# Substitutions in a minibinder against photoactive yellow protein

The target was photoactive yellow protein from Roseococcus.

Target sequence: MELIKFGNDHVDNLVSQDPARLDRLPFGAILVDRTGRVLKYNNMQAGLTGRTSGEVVGKNFFNDVAPCTKGHLFQGRFQQGVAQGSINAMFEYAFDYKMQPSKVRVHMKSTSIDEGIWIFIKRL

Starting binder sequence: MNVEKMSDEEFDRELQKLAGSMGVGMSREEFYEKIFDFLMRYVLRMSDEHEDRFYDLAKRLDQ

Structure prediction before any mutation:
């Protein structure tokens, strides 16, 4: 089993080839479609937020799951990536976990496999 | 809630324990299981520098 470091540009391919890897990543992983609908949500992210995959899959990430990400710095980057057809960006952000902000590093990367956008989250 | 990062001293101790637990003749599967278990146990408490040192060690041990 290969170790996957946050920021690896091949995480999407590795997870596609072996879906069990999704829940063995040492960071949060969320796959959304072009409208922001949650397609996948791994165990690490569930542990960080206290919400299960079953609660969030099918909901809109920006409207329903993580409203703190609405704005030009996070959602705006996502929308630009959808409009351009690709994104591979890394940035820091303050996530609001149950009214307590936590600094995270975000890696937002489009994938051709599912025509979606991965949002990888590492707590800083 | 912010998780407090390990001190350099605590991290050094735990990393040294990991290195010392590696046996001659250990299978690659056993090796990666130990490495992965360490990573998952401490990932939220590692600084960027701790992570760099951890991945460096794992690479060196993975002959």
């Amino acid at each position: 089993m290969e170790l996957i470091k946050f920021g690896n540009d091949h995480v999407d391919n590795l997870v596609s080839q072996d879906p069990a890897r999704l829940d063995r990543l040492p960071f949060g992983a969320i796959l959304v479609d072009r409208t922001g609908r949650v397609l996948k949500y791994n165990n690490m992210q569930a542990g960080l937020t206290g919400r299960t995959s079953g609660e969030v899959v099918g909901k809109n990430f920006f409207n329903d799951v993580a409203p703190c990400t609405k704005g030009h710095l996070f959602q705006g980057r996502f929308q630009q990536g959808v409009a351009q057809g690709s994104i591979n960006a890394m940035f820091e952000y303050a996530f609001d976990y149950k009214m307590q902000p936590s600094k995270v590093r975000v890696h937002m990367k489009s994938t051709s496999i599912d025509e979606g956008i991965w949002i990888f989250i590492k707590r800083l | 809630m912010n998780v407090e990062k390990m001190s350099d001293e605590e991290f050094d101790r735990e990393l040294q324990k990991l290195a010392g637990s590696m046996g001659v003749g250990m299978s690659r599967e056993e090796f990666y299981e130990k490495i992965f278990d360490f990573l998952m146990r401490y990932v939220l408490r590692m600084s960027d520098e701790h992570e760099d040192r951890f991945y460096d060690l794992a690479k060196r041990l993975d002959q």

All structures and binding outcomes described here were computed, and none was measured.

## Round 1: Y55E

Y55E in the binder was predicted to weaken binding greatly. Tyr55, in helix 3, had rested against target Leu3 and Lys5, and with glutamate there the binder could not be placed reliably. Any attraction to the lysine apparently failed to compensate for losing a broad ring beside the leucine. The starting design remained the running best.

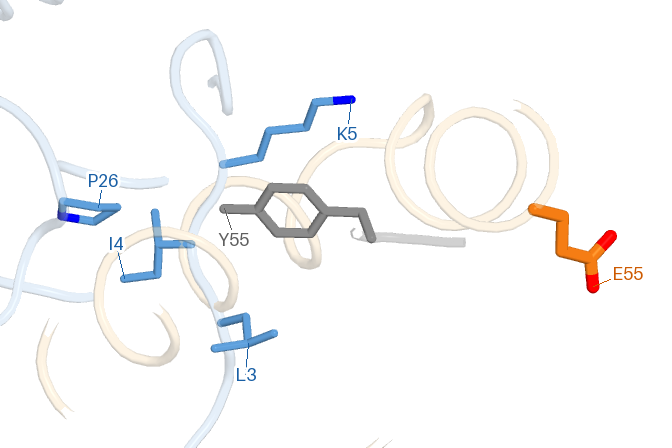
Y55E laid onto the earlier pose, with the old side chain gray, the new one orange and target Leu3, Ile4, Lys5 and Pro26 blue. Each close-up shows one of several predicted models, with close polar atoms joined by dashes; the description keeps to bonds found in a majority of the models.

## Round 2: V3M + E51A

With V3M + E51A, predicted affinity fell far below the running best. Val3, in the binder's N-terminal loop, had touched target Arg123, while Glu51 in helix 3 had formed a salt bridge with target Lys122. The variant had no dependable binding geometry and was dropped. Losing the charge pair was a plausible cause, although the methionine could also have contributed.

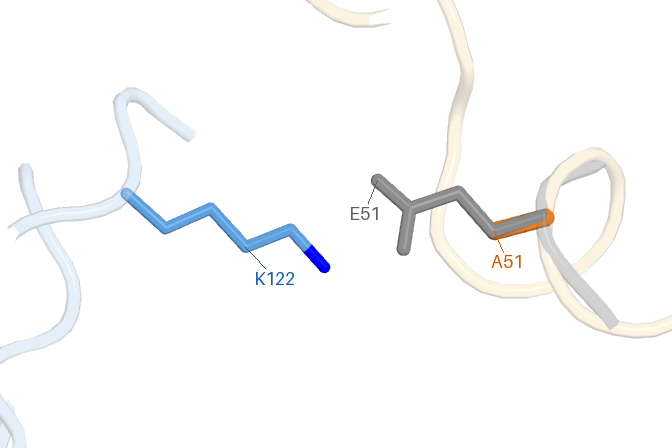
E51A laid onto the earlier pose, beside target Lys122.

## Round 3: V3I

V3I was scored as roughly neutral for predicted binding. Isoleucine met target Arg123 as valine had, and binder Val43 lost contact with target Pro26. The extra carbon seemed to offer little, and valine stayed.

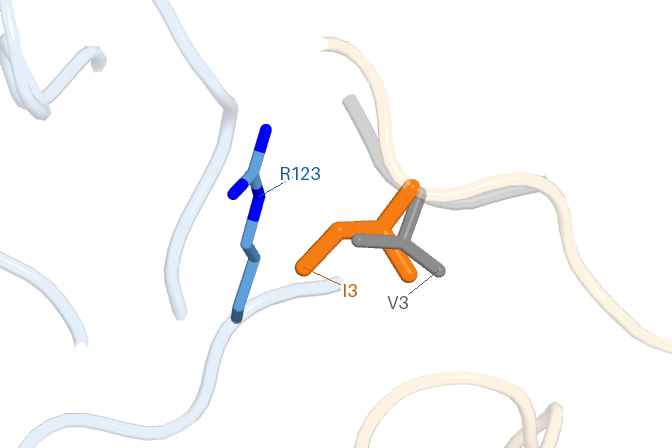
V3I beside target Arg123.

## Round 4: N2D + Y55Q

With N2D + Y55Q made, binding was expected to be much poorer. Binder Asn2 had only grazed target Pro101, Ser102 and Arg123, whereas Tyr55 had lain against target Leu3 and Lys5. No trustworthy complex emerged, and neither substitution was kept. Given round 1, losing the ring was the likelier cause, though it was not isolated here.

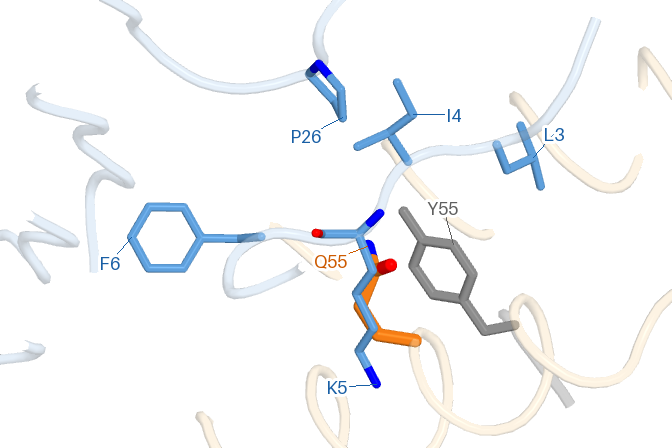
Y55Q laid onto the earlier pose, near target Leu3, Ile4, Lys5, Phe6 and Pro26.

## Round 5: F36Q

Predicted binding after F36Q was stronger. Phe36, in helix 2, had contacted target Met1 and Leu3. Glutamine instead lay against target Arg24 and hydrogen-bonded to its backbone, and binder Glu33 gained a salt bridge to the same arginine. An amide can satisfy an exposed backbone group as a phenyl ring cannot, which may explain the gain. This variant became the running best.

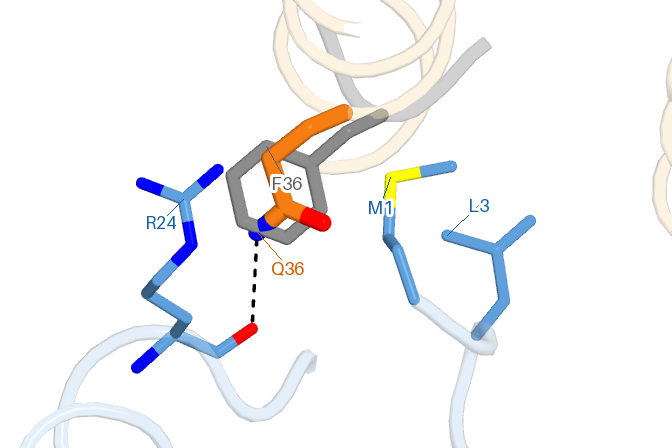
F36Q among target Met1, Leu3 and Arg24.

## Round 6: M1P

The model suggested that M1P enhanced recognition of the target. Binder Met1 had only brushed target Gln100 and Arg123, while proline settled against Gln100. Its compact, rigid ring may have suited this end of the chain better than a long, flexible side chain. M1P was carried forward.

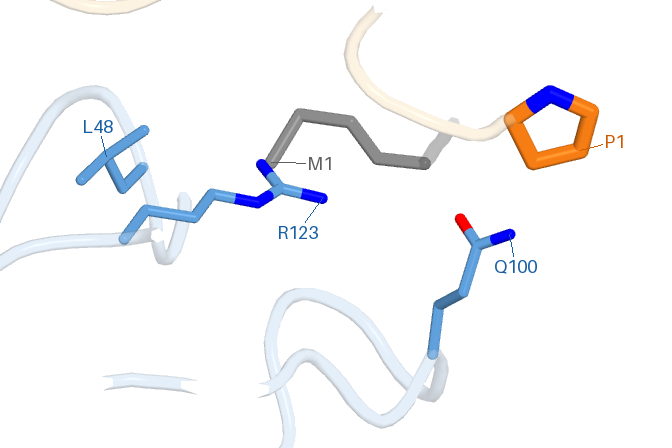
M1P with target Leu48, Gln100 and Arg123.

## Round 7: M40Q

M40Q in the binder sharply weakened modelled binding. In the running best, Met40 of helix 2 lay across target Arg24, Leu25 and Pro26. Glutamine held no lasting contact, and a new hydrogen bond from binder Asn2 to target Ser102 did not compensate. Unlike position 36, one turn away, this site seemed to need a nonpolar side chain. Met40 stayed.

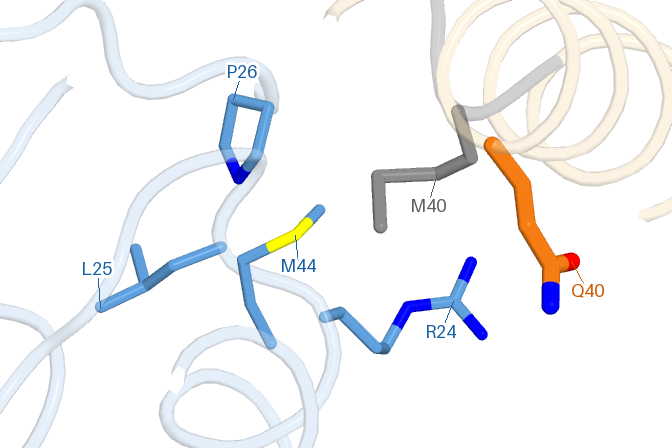
M40Q near target Arg24, Leu25, Pro26 and Met44.

## Round 8: V3L + Y55F

V3L + Y55F improved predicted affinity over the running best. Binder Leu3 kept valine's contact with target Arg123 and added a hydrogen bond to it through the binder backbone. Phe55 gave up the tyrosine's hydrogen bond to the backbone of target Ile4 but lay against target Leu3, Ile4 and Lys5, so the hydroxyl appeared dispensable.

Elsewhere, binder Leu44 reached target Met44, and binder Lys5 came close to the like-charged target Arg123. Both substitutions were kept, with the credit undivided.

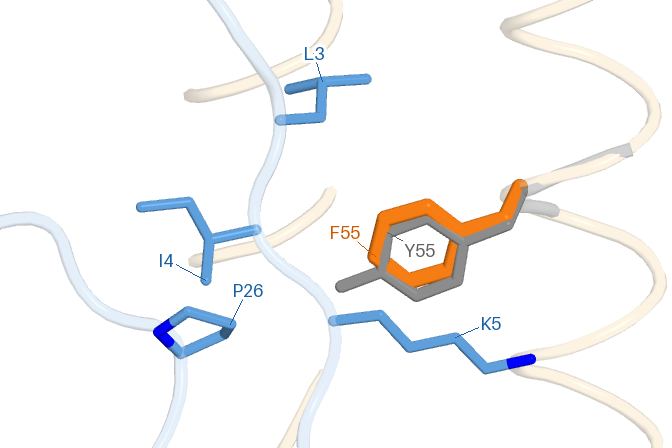
Y55F with target Leu3, Ile4, Lys5 and Pro26.

## Round 9: F55E

The computed verdict on F55E was that it strongly destabilized binding. The ring had covered target Leu3, Ile4 and Lys5, and without it the binder had no reliable placement. As in round 1, a carboxylate seemed unable to replace an aromatic surface, even in this improved background. Phe55 stayed.

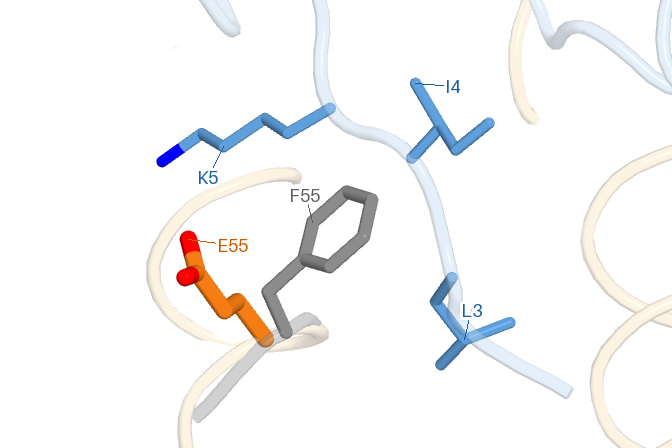
F55E laid onto the earlier pose, near target Leu3, Ile4 and Lys5.

## Round 10: E33N

With E33N made, binding was expected to be comparable. Glu33, in helix 2, had paired with target Arg24, whereas asparagine made no persistent contact. That salt bridge thus seemed to contribute little, suggesting that the gain in round 5 owed more to Gln36 itself. The running best was unchanged.

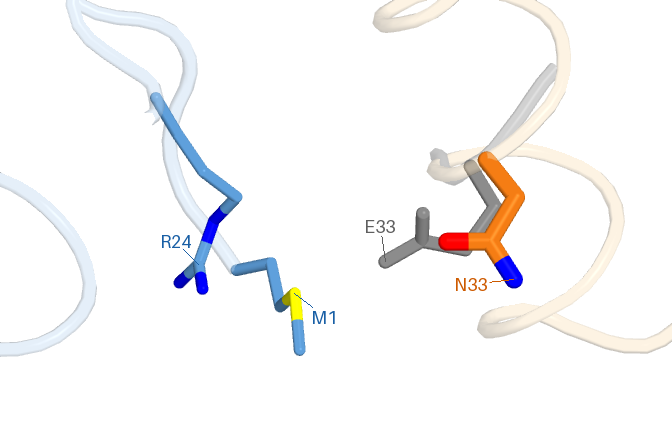
E33N near target Met1 and Arg24.

## Round 11: E51K

Predicted binding after E51K was far weaker. The substitution put a positive charge where Glu51 had paired with target Lys122, and no credible complex was obtained. Repulsion in place of attraction was the likely reason. In contrast to Glu33, this acid appeared important, and it was retained.

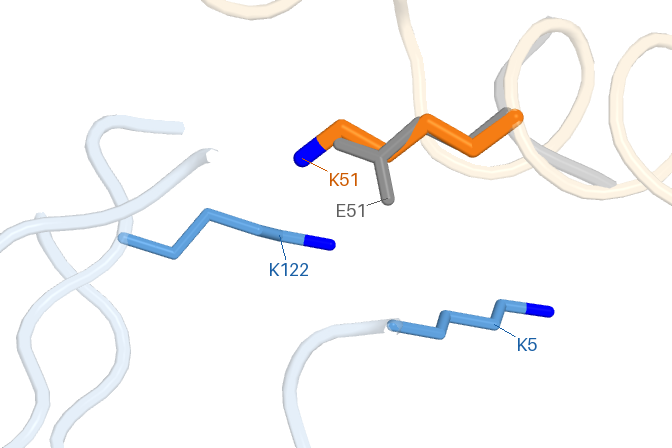
E51K laid onto the earlier pose, near target Lys5 and Lys122.

## Round 12: L39G + D52S

The model suggested that L39G + D52S severely hindered recognition. Leu39 in helix 2 had rested on target Pro26, but glycine only skimmed target Leu3. Asp52 in helix 3 had formed a salt bridge with target Lys5, which serine scarcely reached.

New contacts from binder Met40 to target Met44 and from binder Phe54 to target Leu3 did not rescue the variant, which was discarded. Either loss could have been responsible, and glycine may also have loosened the helix.

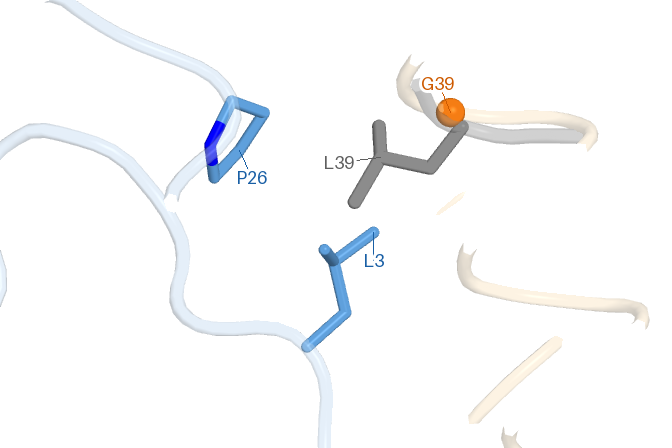
L39G near target Leu3 and Pro26.

## Round 13: L3A

L3A in the binder weakened predicted binding. Alanine lost both the leucine's close contact with target Arg123 and the backbone hydrogen bond to it. The larger side chain probably held the loop where that bond could form. Binder Lys5 also moved away from the arginine, but any relief of repulsion was insufficient. Leucine stayed.

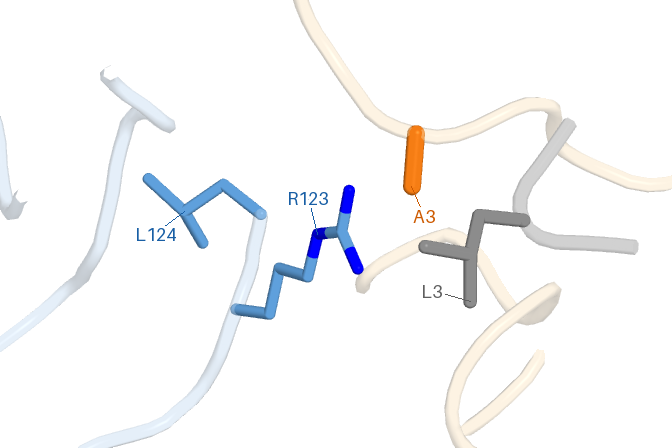
L3A near target Arg123 and Leu124, with the old binder laid onto the new pose.

## Round 14: E33W + I35L

E33W + I35L raised predicted affinity above the running best. Trp33 replaced the salt bridge to target Arg24 with close contact against it, an arrangement that suits a broad ring beside an arginine. Leu35, also in helix 2, kept isoleucine's contact with target Leu3. Binder Glu29 gained contact with target Met1, and binder Phe54 with target Leu3. The pair was carried forward, though the share due to each was unresolved.

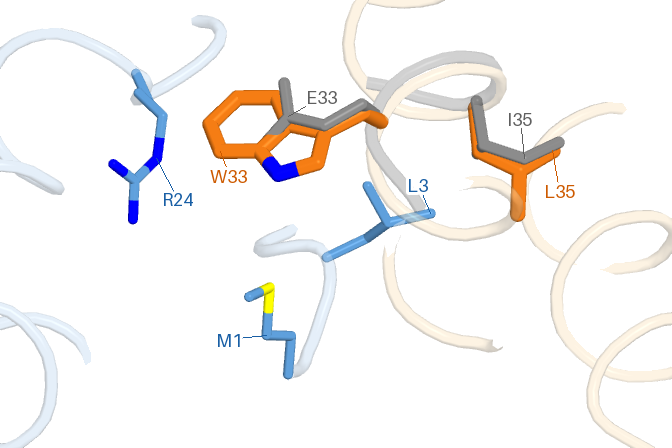
E33W + I35L with target Met1, Leu3 and Arg24.

## Round 15: E29L + V43I

E29L + V43I came out about neutral for modelled binding. Both sites lay in helix 2, where Leu29 did not maintain the glutamate's contact with target Met1, and Ile43 met target Pro26 as valine had. Either both changes mattered little or their effects cancelled. Neither was adopted.

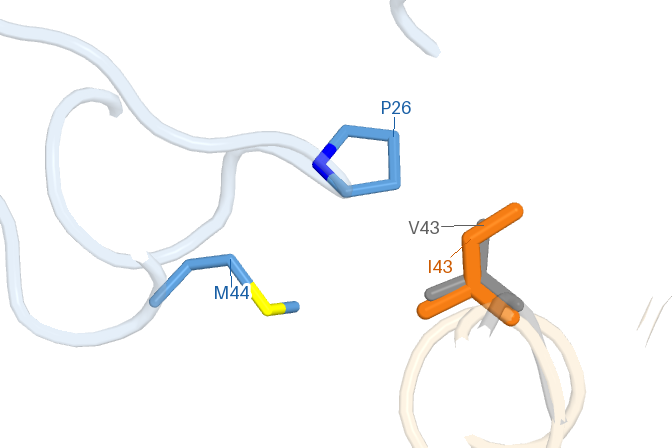
V43I near target Pro26 and Met44.

## Round 16: W33A + F55Q

With W33A + F55Q made, binding was likely to be far poorer. The pair removed the rings lying against target Arg24 and against target Leu3, Ile4 and Lys5, leaving the binder's position uncertain. Earlier results at position 55 suggested that F55Q could suffice to explain this, so the value of Trp33 remained open. Both rings stayed.

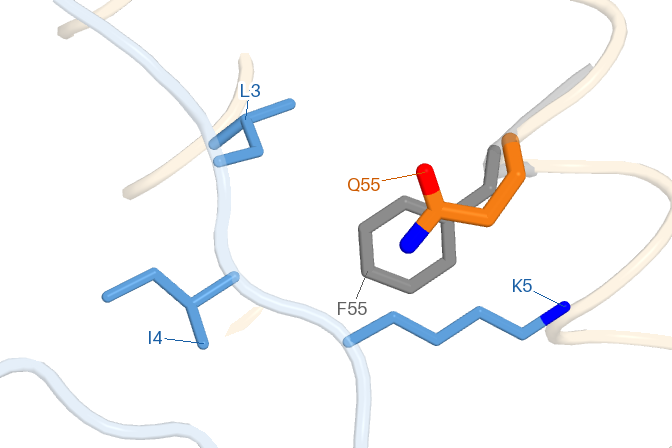
F55Q laid onto the earlier pose, near target Leu3, Ile4 and Lys5.

## Round 17: K5I + E51Q

Predicted binding after K5I + E51Q was weaker. Ile5 removed the binder loop's like charge near target Arg123 but hardly met that residue. Gln51 lost the salt bridge to target Lys122 and only grazed it.

Binder Met40 and Val43 gained contact with target Met44, and binder Leu44 with target Gly47. However, binder Leu3, Met40 and Phe55 lost contact with target Arg123, Leu25 and Ile4, respectively. The missing salt bridge may have outweighed any relief of repulsion, although the two effects were not separated. The pair was dropped.

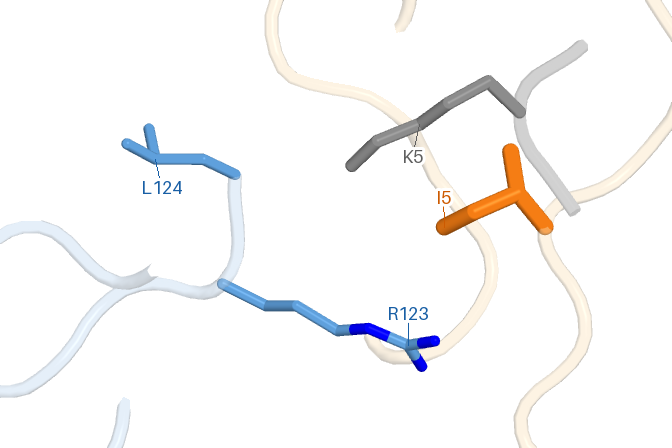
K5I near target Arg123 and Leu124.

## Round 18: L35M + V43L

The model suggested that L35M + V43L greatly hindered recognition. Met35 still touched target Leu3, and Leu43 kept contact with target Pro26 while also reaching target Met44, so the local contacts did not explain the drop.

Farther away, binder Leu3 lost its side-chain contact and backbone hydrogen bond with target Arg123. Binder Lys5 left that arginine too, while binder Asn2 gained a hydrogen bond to it. The altered side chains may have shifted the binder enough to disturb this loop. Neither was kept.

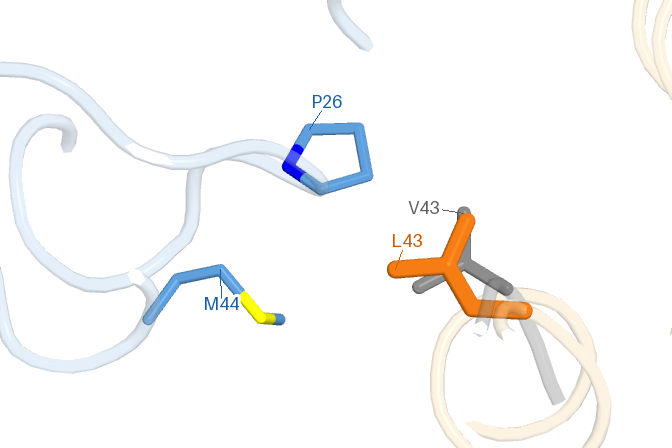
V43L near target Pro26 and Met44.

## The overall best design

The design from round 14 was the overall best, carrying M1P + V3L + E33W + I35L + F36Q + Y55F. It was predicted to bind far better than the starting design, with a confidently modelled interface.

Final binder sequence: PNLEKMSDEEFDRELQKLAGSMGVGMSREEFYWKLQDFLMRYVLRMSDEHEDRFFDLAKRLDQ

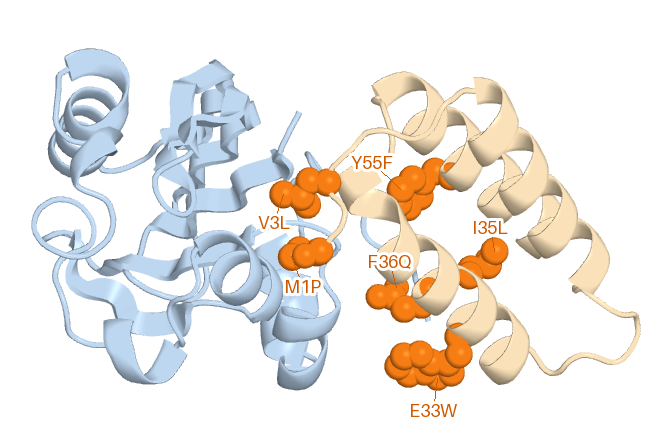
The whole final complex, with the target pale blue, the binder pale orange and side chains that differ from the start as orange spheres.

## What this target wants from a binder

The predictions favored nonpolar cover for the target's N-terminal loop. Binder Tyr32, Leu35, Phe54 and Phe55 gathered around target Leu3. An aromatic ring at position 55 was the best-supported requirement, since every variant with glutamate or glutamine there fared far worse.

Along helix 2, they favored hydrophobic side chains at binder positions 39, 40 and 43 over target Pro26, with Leu44 against target Met44 and Leu48. The polar exception was Gln36, which hydrogen-bonded to the backbone of target Arg24. Trp33 beside that arginine belonged to an improving pair, while a salt bridge from the same position appeared optional.

Helix 3 presented acids to the target's basic residues: Asp48 to Arg105 and Lys122, Glu51 to Lys122, and Asp52 to Lys5. Of these acids, only Glu51 was changed on its own. In the binder's N-terminal loop, the predictions favored Pro1 and a side chain larger than alanine at position 3, where leucine lay against target Arg123.

The changes to avoid, by these predictions, were losing the ring at position 55, making position 40 polar, removing or reversing the charge at position 51, and trimming positions 39 and 52 together. Even the conservative pair L35M + V43L was disfavored, despite its added local contact.